# Fitting a nanobody to a fish phospholipase C

This site on phosphoinositide phospholipase C from teleost fish poses a problem of mixed chemistry. Small hydrophobic patches lie among glutamines and positively charged side chains, so a binder must cover greasy surface without stranding polar groups away from water. The structures and binding effects described here are plausible, but all are computed rather than measured.

Target sequence: MWCSATDKDETSHKQEGVQDDEDVKLMLQGSSMVKVRAPRWQKRRTLKLLEDGVTIWCQSHKTSSRAKEQQSFSVMDVECVREGCQSETLQQMVGSVPENSCMTVVFKGPRKSLDLVCQSQQEAQHWSRGIRKLQERVENMTQKEKLDQYPDLRSFEIV

Starting nanobody: QVQLVESGGGLVQPGGSLRLSCAASGFTISDYTMTWVRQAPGKGPEWIADIDTSGNTWRDDSTKGRFTISRDNAKNTLYLQMTSLKPEDTALYYCTAWNFGDEDEGLIKYYRGPGTQVTVSS

Co-folded model of the target and the binder:
């Protein structure tokens, strides 16, 4: 219901370059969040967009750099981002979490959705819009542009 | 004990102004994301504004330009400055405070005050 088509932000359709976008700038700096898998399973995580503009780390504050590599996903694997308590898990927590600061990353395929509590509604909005903008940027590239900007994607997904 | 106590509500004419306060005890508000929420009778909650631990603010579009969130960490008090009030702003206004718990546990600490009534009427 609250997938990317319903999350539209009229400013998000202006592609000013990835480094200048306010949402993407915040994502590149990283955000501290709480990952939720159950009402009694809550863990601190840092979400950070990598410089390739497609990879997002989701890692513990206290973990080593190797643990950082184990908990990542591509924006291209995201089906949509839902803001608010829009998952079954987060719905069970209404009244116990700041609902306007929650979001759910829904993945393509069988991968389990990622339920997150952000530091503020502003952070949730930045991440939701930023992921959608990055997806749209890659989707709007020609095959040649993808190969010129993301040569490593040629060996994984583009072909 | 953790407490949030709101004050500053009341009856005001359309176009008027109010400043709501939320006094906290039992914790230090500078360590928490502080939020103002309103709820009119028979309606769901509506998030008005928040201010995070770094001082960044968010405000709902419907009240943007009219309502301003701020805090005074020395007084351990959160504020909502309301101007150009409309009858549609009539509601119970309450504050919340939340933060992540221990880094090892990832717990969420979430507190809510009882609220203060704002009534905008001729």
């Amino acid at each position: 219901m609250w997938c990317s088509a319903t999350d539209k932000d009229e400013t998000s359709h202006k592609q000013e370059g990835v480094q200048d976008d306010e949402d993407v700038k915040l994502m590149l700096q990283g955000s501290s969040m709480v990952k939720v898998r159950a009402p009694r399973w809550q863990k601190r995580r840092t979400l950070k967009l990598l410089e390739d503009g497609v990879t997002i780390w989701c890692q513990s504050h206290k973990t080593s750099s190797r643990a950082k590599e184990q908990q990542s996903f591509s924006v291209m694997d995201v089906e949509c981002v839902r803001e608010g308590c829009q998952s079954e898990t987060l719905q069970q927590m209404v009244g116990s979490v700041p609902e306007n600061s929650c979001m759910t990353v829904v993945f393509k395929g069988p991968r389990k959705s990622l339920d997150l509590v952000c530091q503020s509604q502003q952070e949730a909005q930045h991440w939701s819009r930023g992921i959608r903008k990055l997806q749209e940027r890659v989707e709007n590239m020609t095959q040649k542009e993808k190969l010129d900007q993301y040569p490593d994607l040629r060996s994984f997904e583009i072909v | 004990q953790v407490q949030l106590v709101e004050s500053g509500g009341g009856l005001v004419q359309p176009g008027g102004s109010l400043r709501l306060s939320c006094a906290a005890s039992g914790f230090t508000i500078s360590d928490y994301t502080m939020t103002w929420v309103r709820q009119a009778p028979g309606k769901g909650p509506e998030w008005i504004a928040d201010i995070d631990t770094s001082g960044n603010t968010w405000r709902d579009d419907s009240t943007k330009g009219r309502f301003t969130i701020s805090r005074d960490n020395a007084k351990n008090t959160l504020y909502l400055q309301m101007t150009s009030l409309k009858p549609e702003d009539t509601a119970l206004y309450y504050c919340t405070a939340w933060n992540f718990g221990d880094e090892d546990e990832g717990l969420i600490k979430y507190y809510r005050g009882p609220g203060t009534q704002v009534t905008v009427s001729s």

Numbering runs sequentially along each chain, with no antibody scheme. Each mutant is compared with the working design, the best one so far. Substitutions are always in the binder, within its recognition loops CDR2 and CDR3.

## T53Q, E103L and L107T

Binder T53 in CDR2 grazes target Q119. In CDR3, E103 brushes target R44 and K62, and L107 brushes Q42. What happens when all three change?

Prediction: The mutant scores below the working design. It has no reliable modelled placement, so contacts cannot explain the loss.

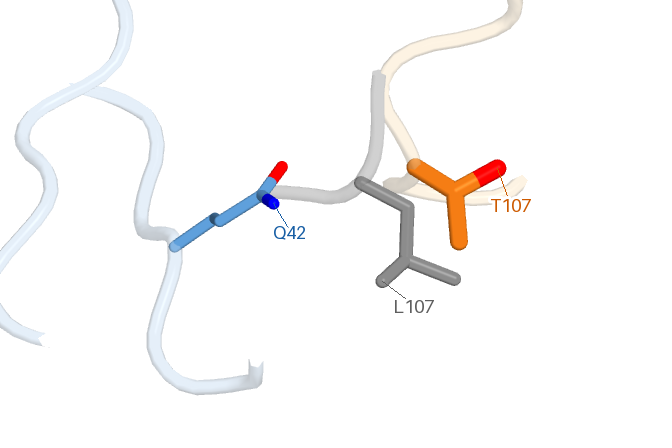
L107T overlaid on the earlier design's pose near target Q42, with the old side chain gray, the new one orange and the target blue. These views use one predicted model apiece and draw its polar contacts as dashes; the text counts only contacts that most of the models share.

## W58Y and Y110F

In CDR2, W58 rests against target Q121, Q122 and Q125, hydrogen bonding to the last. In CDR3, Y110 lies along the target loop from G95 to P98. How do different aromatic rings fare?

Prediction: Predicted affinity is about the same, and the working design stays. F110 keeps the loop contacts, suggesting that the hydroxyl is dispensable, while Y58 retains only target Q122.

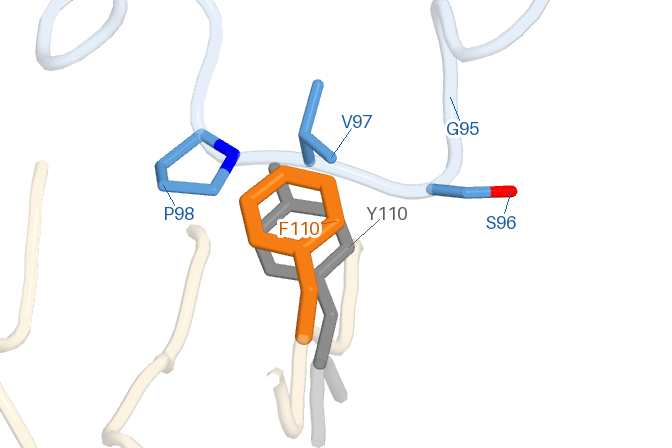
Y110F beside target G95, S96, V97 and P98.

## F100I and I108L

In CDR3, F100 covers target S32, M33, V34, R44 and Q119. Binder I108 meets target V34, Q42 and V117, and its backbone hydrogen bonds to Q42. What comes of reshaping both hydrophobic side chains?

Prediction: This is a predicted loss. No dependable pose emerges, and neither substitution can be singled out.

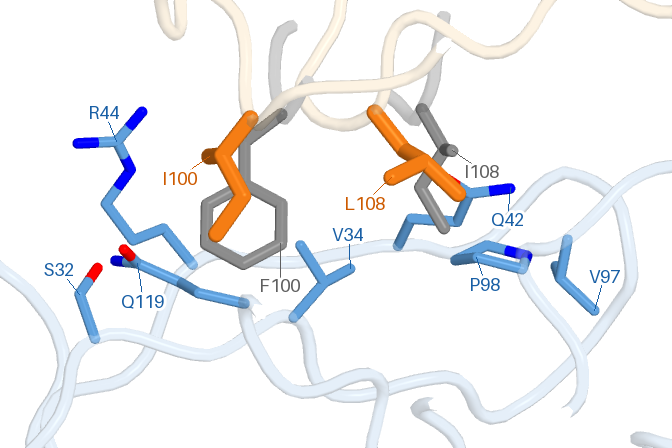
F100I and I108L with target S32, V34, Q42, R44 and Q119.

## W58Y and I108L

Binder W58 leans on the target glutamines around Q122, and binder I108 on V34, Q42 and V117. How do these substitutions behave as a pair?

Prediction: Predicted affinity is lower, with no trustworthy pose. Since W58Y is tolerated alongside Y110F, suspicion falls on I108L, which moves a branch of the side chain.

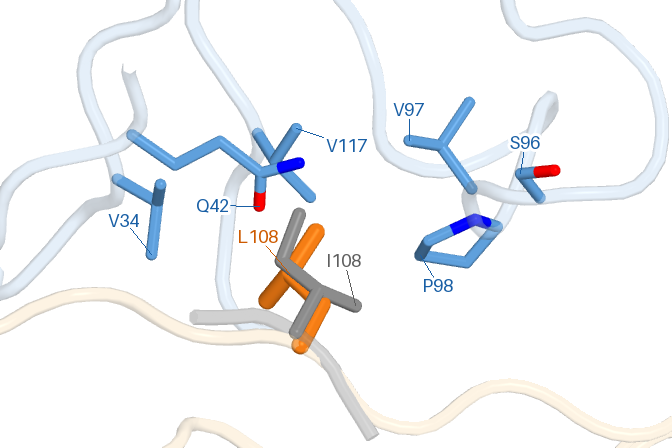
I108L among target V34, Q42, P98 and V117.

## W98Q, F100L and G106N

In CDR3, W98 contacts target P98, V117, C118 and Q119, while F100 covers the patch around V34. Binder G106 skims target V34 and Q42 through R44. What follows from replacing two rings and a glycine?

Prediction: The trio scores below the working design. Its placement is uncertain, so lost hydrophobic surface is only a possible explanation.

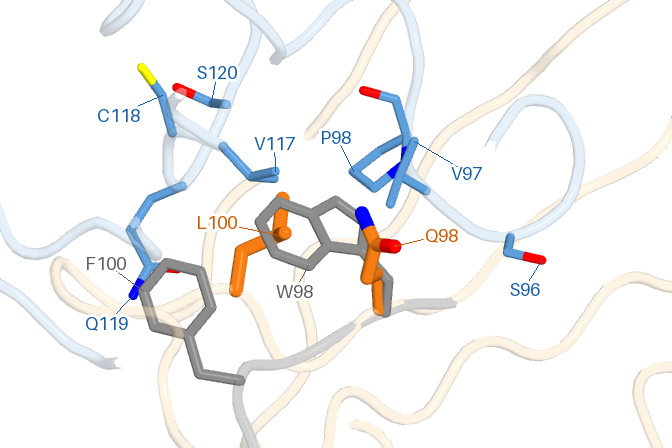
F100L and W98Q overlaid on the earlier design's pose, with target P98, V117, C118 and Q119.

## D50T and E105N

Binder D50 in CDR2 hydrogen bonds to the backbone of target Q121, and E105 in CDR3 just reaches target Q42. What if both become neutral?

Prediction: The designs score about level, and neither substitution is kept. T50 has no stable partner, while N105 hydrogen bonds to target K43. Binder framework residue W47 trades target N100 for Q122, and binder F100 and L107 pick up C118 and R40, respectively. These changes may cancel out.

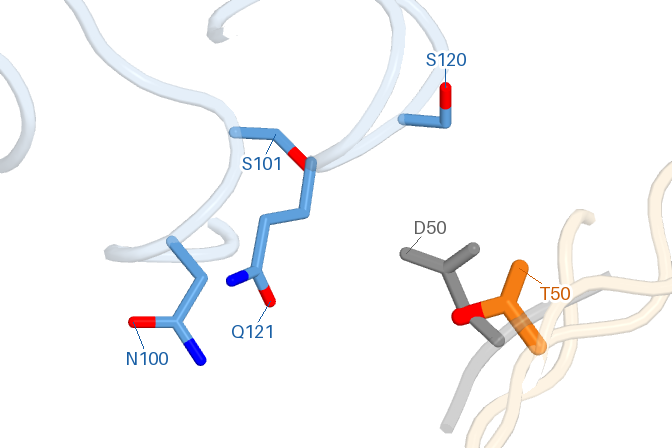
D50T near target N100, S101, S120 and Q121.

## F100I, G101P and D104E

Binder F100 spans the target's V34 patch. Further along CDR3, G101 grazes target R44, and D104 makes faint contact with K43 and K62. How does the loop respond to all three substitutions?

Prediction: A large predicted gain makes this the working design. I100 holds target V34, R44 and Q119, and P101 still only grazes R44. E104 forms a salt bridge with target R45, a backbone-to-backbone hydrogen bond with R44, and hydrogen bonds to S60 and the backbone of K62, against which it also rests. Binder L107 gains target R40.

Glutamate's extra carbon plausibly brings its charge within reach of the arginine, and proline may steady the loop, but the three share the credit.

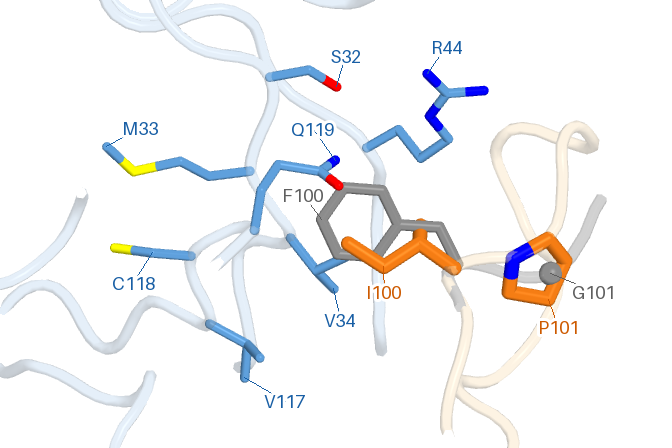
F100I and G101P with target S32, M33, V34, R44 and Q119.

## W58T and P101W

Binder W58 now sits against target Q121 and Q122, and P101 lightly touches R44. What if one position loses a tryptophan and the other acquires one?

Prediction: Predicted affinity is far lower, and no convincing pose is found. Threonine may cover too little of the target helix, or tryptophan may disturb CDR3.

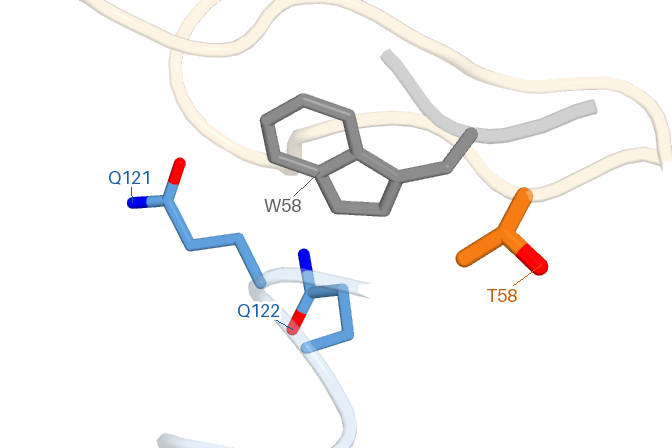
W58T beside target Q121 and Q122.

## D50T, I100W and E104Y

Binder D50 now only brushes target S120, I100 contacts V34, R44 and Q119, and E104 pairs with R45. How do a threonine and two large rings compare?

Prediction: They score below the working design. W100 spreads onto target S32, M33 and C118, and binder P101 gains V34, but T50 has no lasting contact and Y104 merely grazes K62. Losing the glutamate's polar network may outweigh the broader packing.

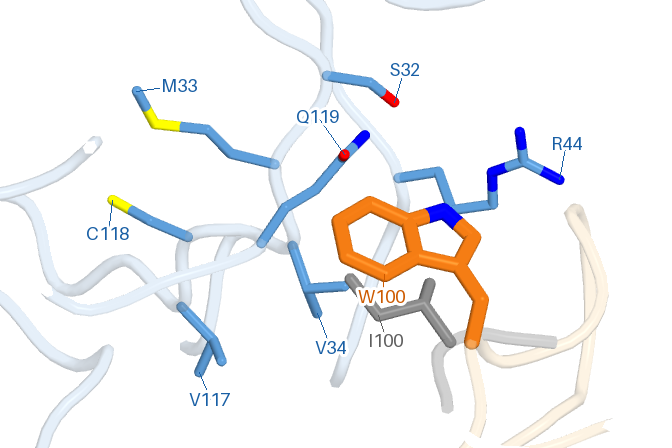
I100W with target S32, M33, V34, R44, C118 and Q119.

## E104Q and L107H

Binder E104 bonds to target R44, R45, S60 and K62, while L107 lies against R40 and Q42. What do an amide and an imidazole do here?

Prediction: The result is a predicted loss. H107 keeps both neighbors. Q104 retains the backbone pairing with target R44 and adds hydrogen bonds to the R44 and H61 backbones, but lacks the salt bridge. Charge therefore seems to matter, although histidine may also contribute.

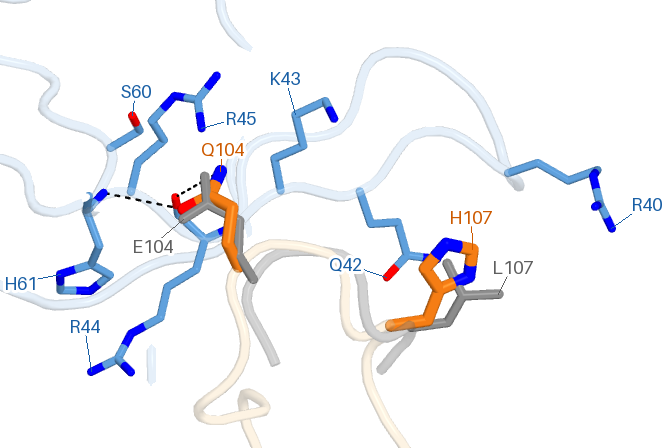
E104Q and L107H with target R40, Q42, R44, R45 and H61.

## I100M and D102L

Binder I100 touches target V34, R44 and Q119, and nearby D102 has only glancing contact with R44. What happens with an unbranched side chain at 100 and a hydrophobic one at 102?

Prediction: Predicted affinity is higher, and both substitutions join the working design. M100 lies across target S32, M33, V34 and Q119, perhaps because its flexible chain follows the strand's surface well. L102 still hardly meets R44, so contacts do not explain any part it plays.

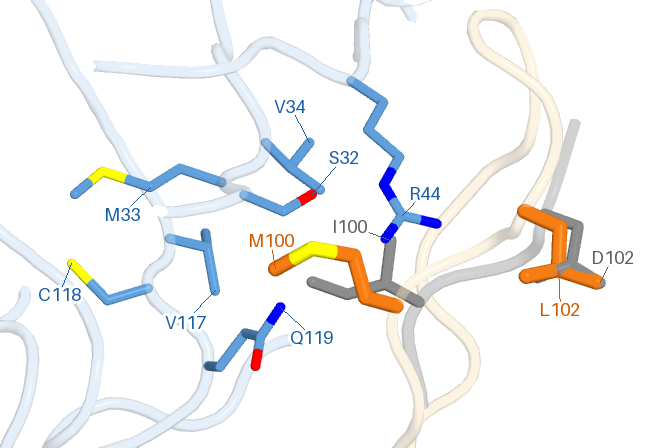
I100M and D102L with target S32, M33, V34, R44 and Q119.

## E104D and L107F

In the working design, E104 holds the backbone of target R44 and the charge of R45, while L107 contacts R40 and Q42. How do a shorter acid and a bulkier hydrophobe fare?

Prediction: The pair brings a predicted loss. F107 keeps the same partners, but D104 only brushes target K43 and R45. Binder E105 also loses the packing and salt bridge it has with K43 in the working design. Aspartate probably lacks the necessary reach.

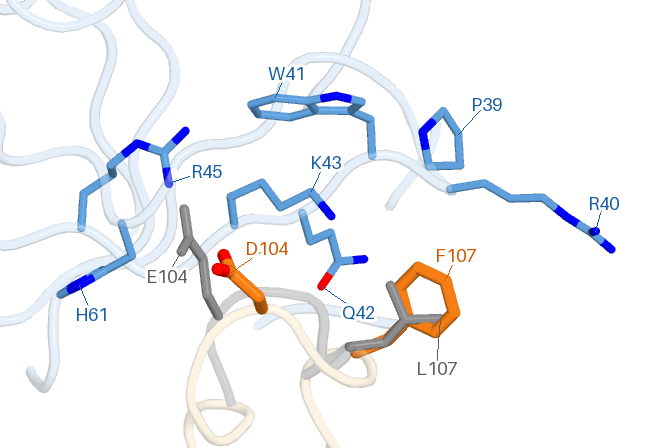
E104D and L107F with target R40, Q42, K43 and R45.

## L102D and G106A

Binder L102 skims target R44, and G106 skims Q42. What is the effect of restoring the aspartate and adding a methyl group?

Prediction: This mutant scores below the working design. D102 remains marginal, A106 has no consistent contact, and binder E104 loses its backbone bond to target R44. Either substitution might act indirectly by changing the loop's shape.

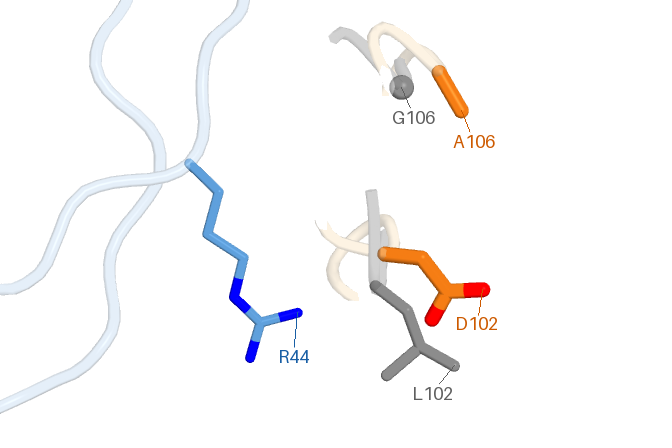
L102D and G106A near target R44.

## M100I and I108L

Binder M100 covers target S32 through V34 and Q119. Binder I108 sits on V34 and V117, with a backbone hydrogen bond to Q42. What do two swaps of similar size do?

Prediction: The predicted loss is large. I100 keeps methionine's partners and adds target R44, while L108 keeps the hydrogen bond and V117 but exchanges V34 for P98. These modest shifts hardly explain so large a drop. Still, every mutant carrying I108L fares worse, which suggests that branching matters there.

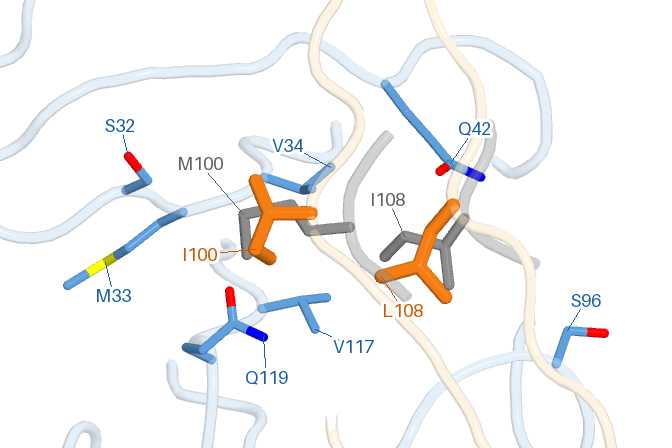
M100I and I108L with target S32, M33, V34, Q42, V117 and Q119.

## M100Q and E104Y

Binder M100 occupies the target's V34 patch, and E104 engages R44 and R45. What if the first turns polar and the second aromatic?

Prediction: Predicted affinity is lower. Q100 retains only target V34, and Y104 finds no steady partner. Binder E105 loses its hold on K43, though I108 gains packing against Q42. Reduced coverage and missing salt bridges could both contribute.

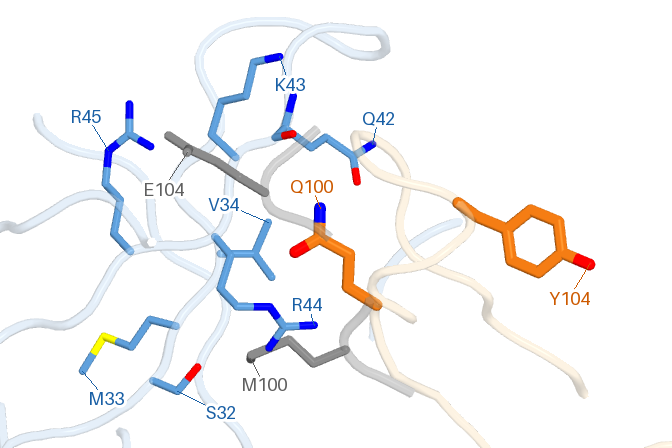
M100Q and E104Y with target S32, M33, V34, K43, R44 and R45.

## W58Y, P101G and E104D

Binder W58 contacts target Q121 and Q122. Both P101 and E104 now hydrogen bond through their backbones to target R44, and E104 pairs with R45. How do three smaller residues perform?

Prediction: They score far below the working design. Y58 keeps only target Q122, G101 preserves its bond, and D104 leaves R44 and R45 for H61 and K62. Binder E105 also stops packing against K43. A looser loop may compound the shorter acid's displacement.

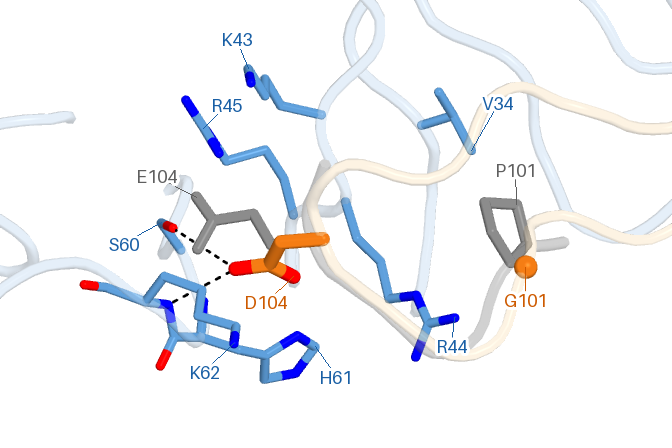
E104D and P101G with target K43, R44, R45, H61 and K62.

## W98S and L102Q

Binder W98 lies against target P98, V117, C118 and Q119, while L102 sits at the edge of R44. What happens when both become polar?

Prediction: The change gives a predicted loss. S98 reaches only target P98, and Q102 stays peripheral. Removing the broad indole ring is the likelier cause, though it is not tested alone.

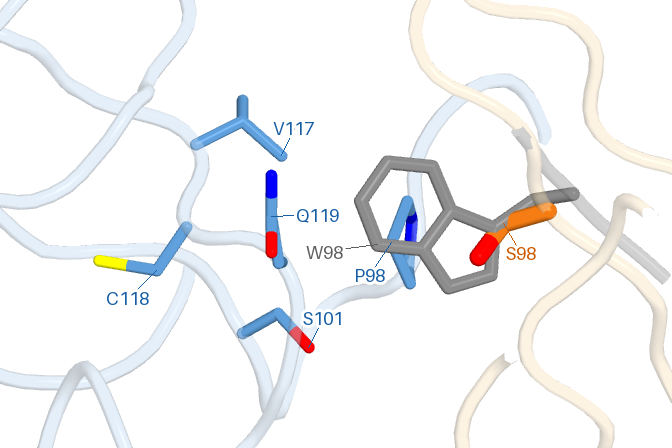
W98S with target P98, S101, V117, C118 and Q119.

## The design with F100M, G101P, D102L and D104E

The best design overall carries these four CDR3 substitutions. Its predicted affinity is far higher than that of the starting nanobody, and its interface is modelled with moderate confidence.

Final sequence: QVQLVESGGGLVQPGGSLRLSCAASGFTISDYTMTWVRQAPGKGPEWIADIDTSGNTWRDDSTKGRFTISRDNAKNTLYLQMTSLKPEDTALYYCTAWNMPLEEEGLIKYYRGPGTQVTVSS

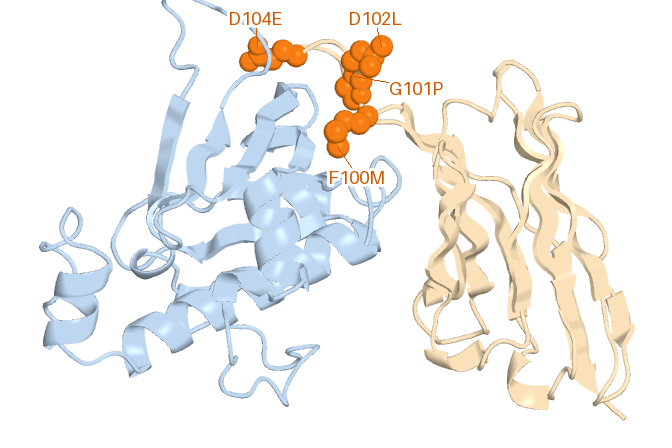
The whole final complex, with the target pale blue, the binder pale orange and side chains that differ from the start as orange spheres.

## What this target wants from a binder

The predictions favor a CDR3 that combines hydrophobic packing with well-placed negative charge, although every preference is inferred from combined substitutions. The packing comes from a large ring at binder 98, a flexible methionine at 100 and isoleucine at 108, which together cover the surface around target V34, V117 and Q119. Tyrosine or phenylalanine at 110 lines the target loop from G95 to P98. Around these, binder W47 meets target E99 and N100, an aromatic at 58 meets Q122, and L107 meets R40 and Q42.

Along the target's basic strand, the favored residue at binder 104 is glutamate, with both the length and the charge to pair with R45. Binder E105 pairs with target K43, though asparagine appears tolerable in the starting background. Binder P101, L102 and G106 may help set a loop shape that allows backbone hydrogen bonds to target R44 and Q42.

The predictions argue against shortening or neutralizing the acid at 104, putting leucine at 108, replacing the proline at 101, or placing smaller polar side chains at 58, 98 or 100.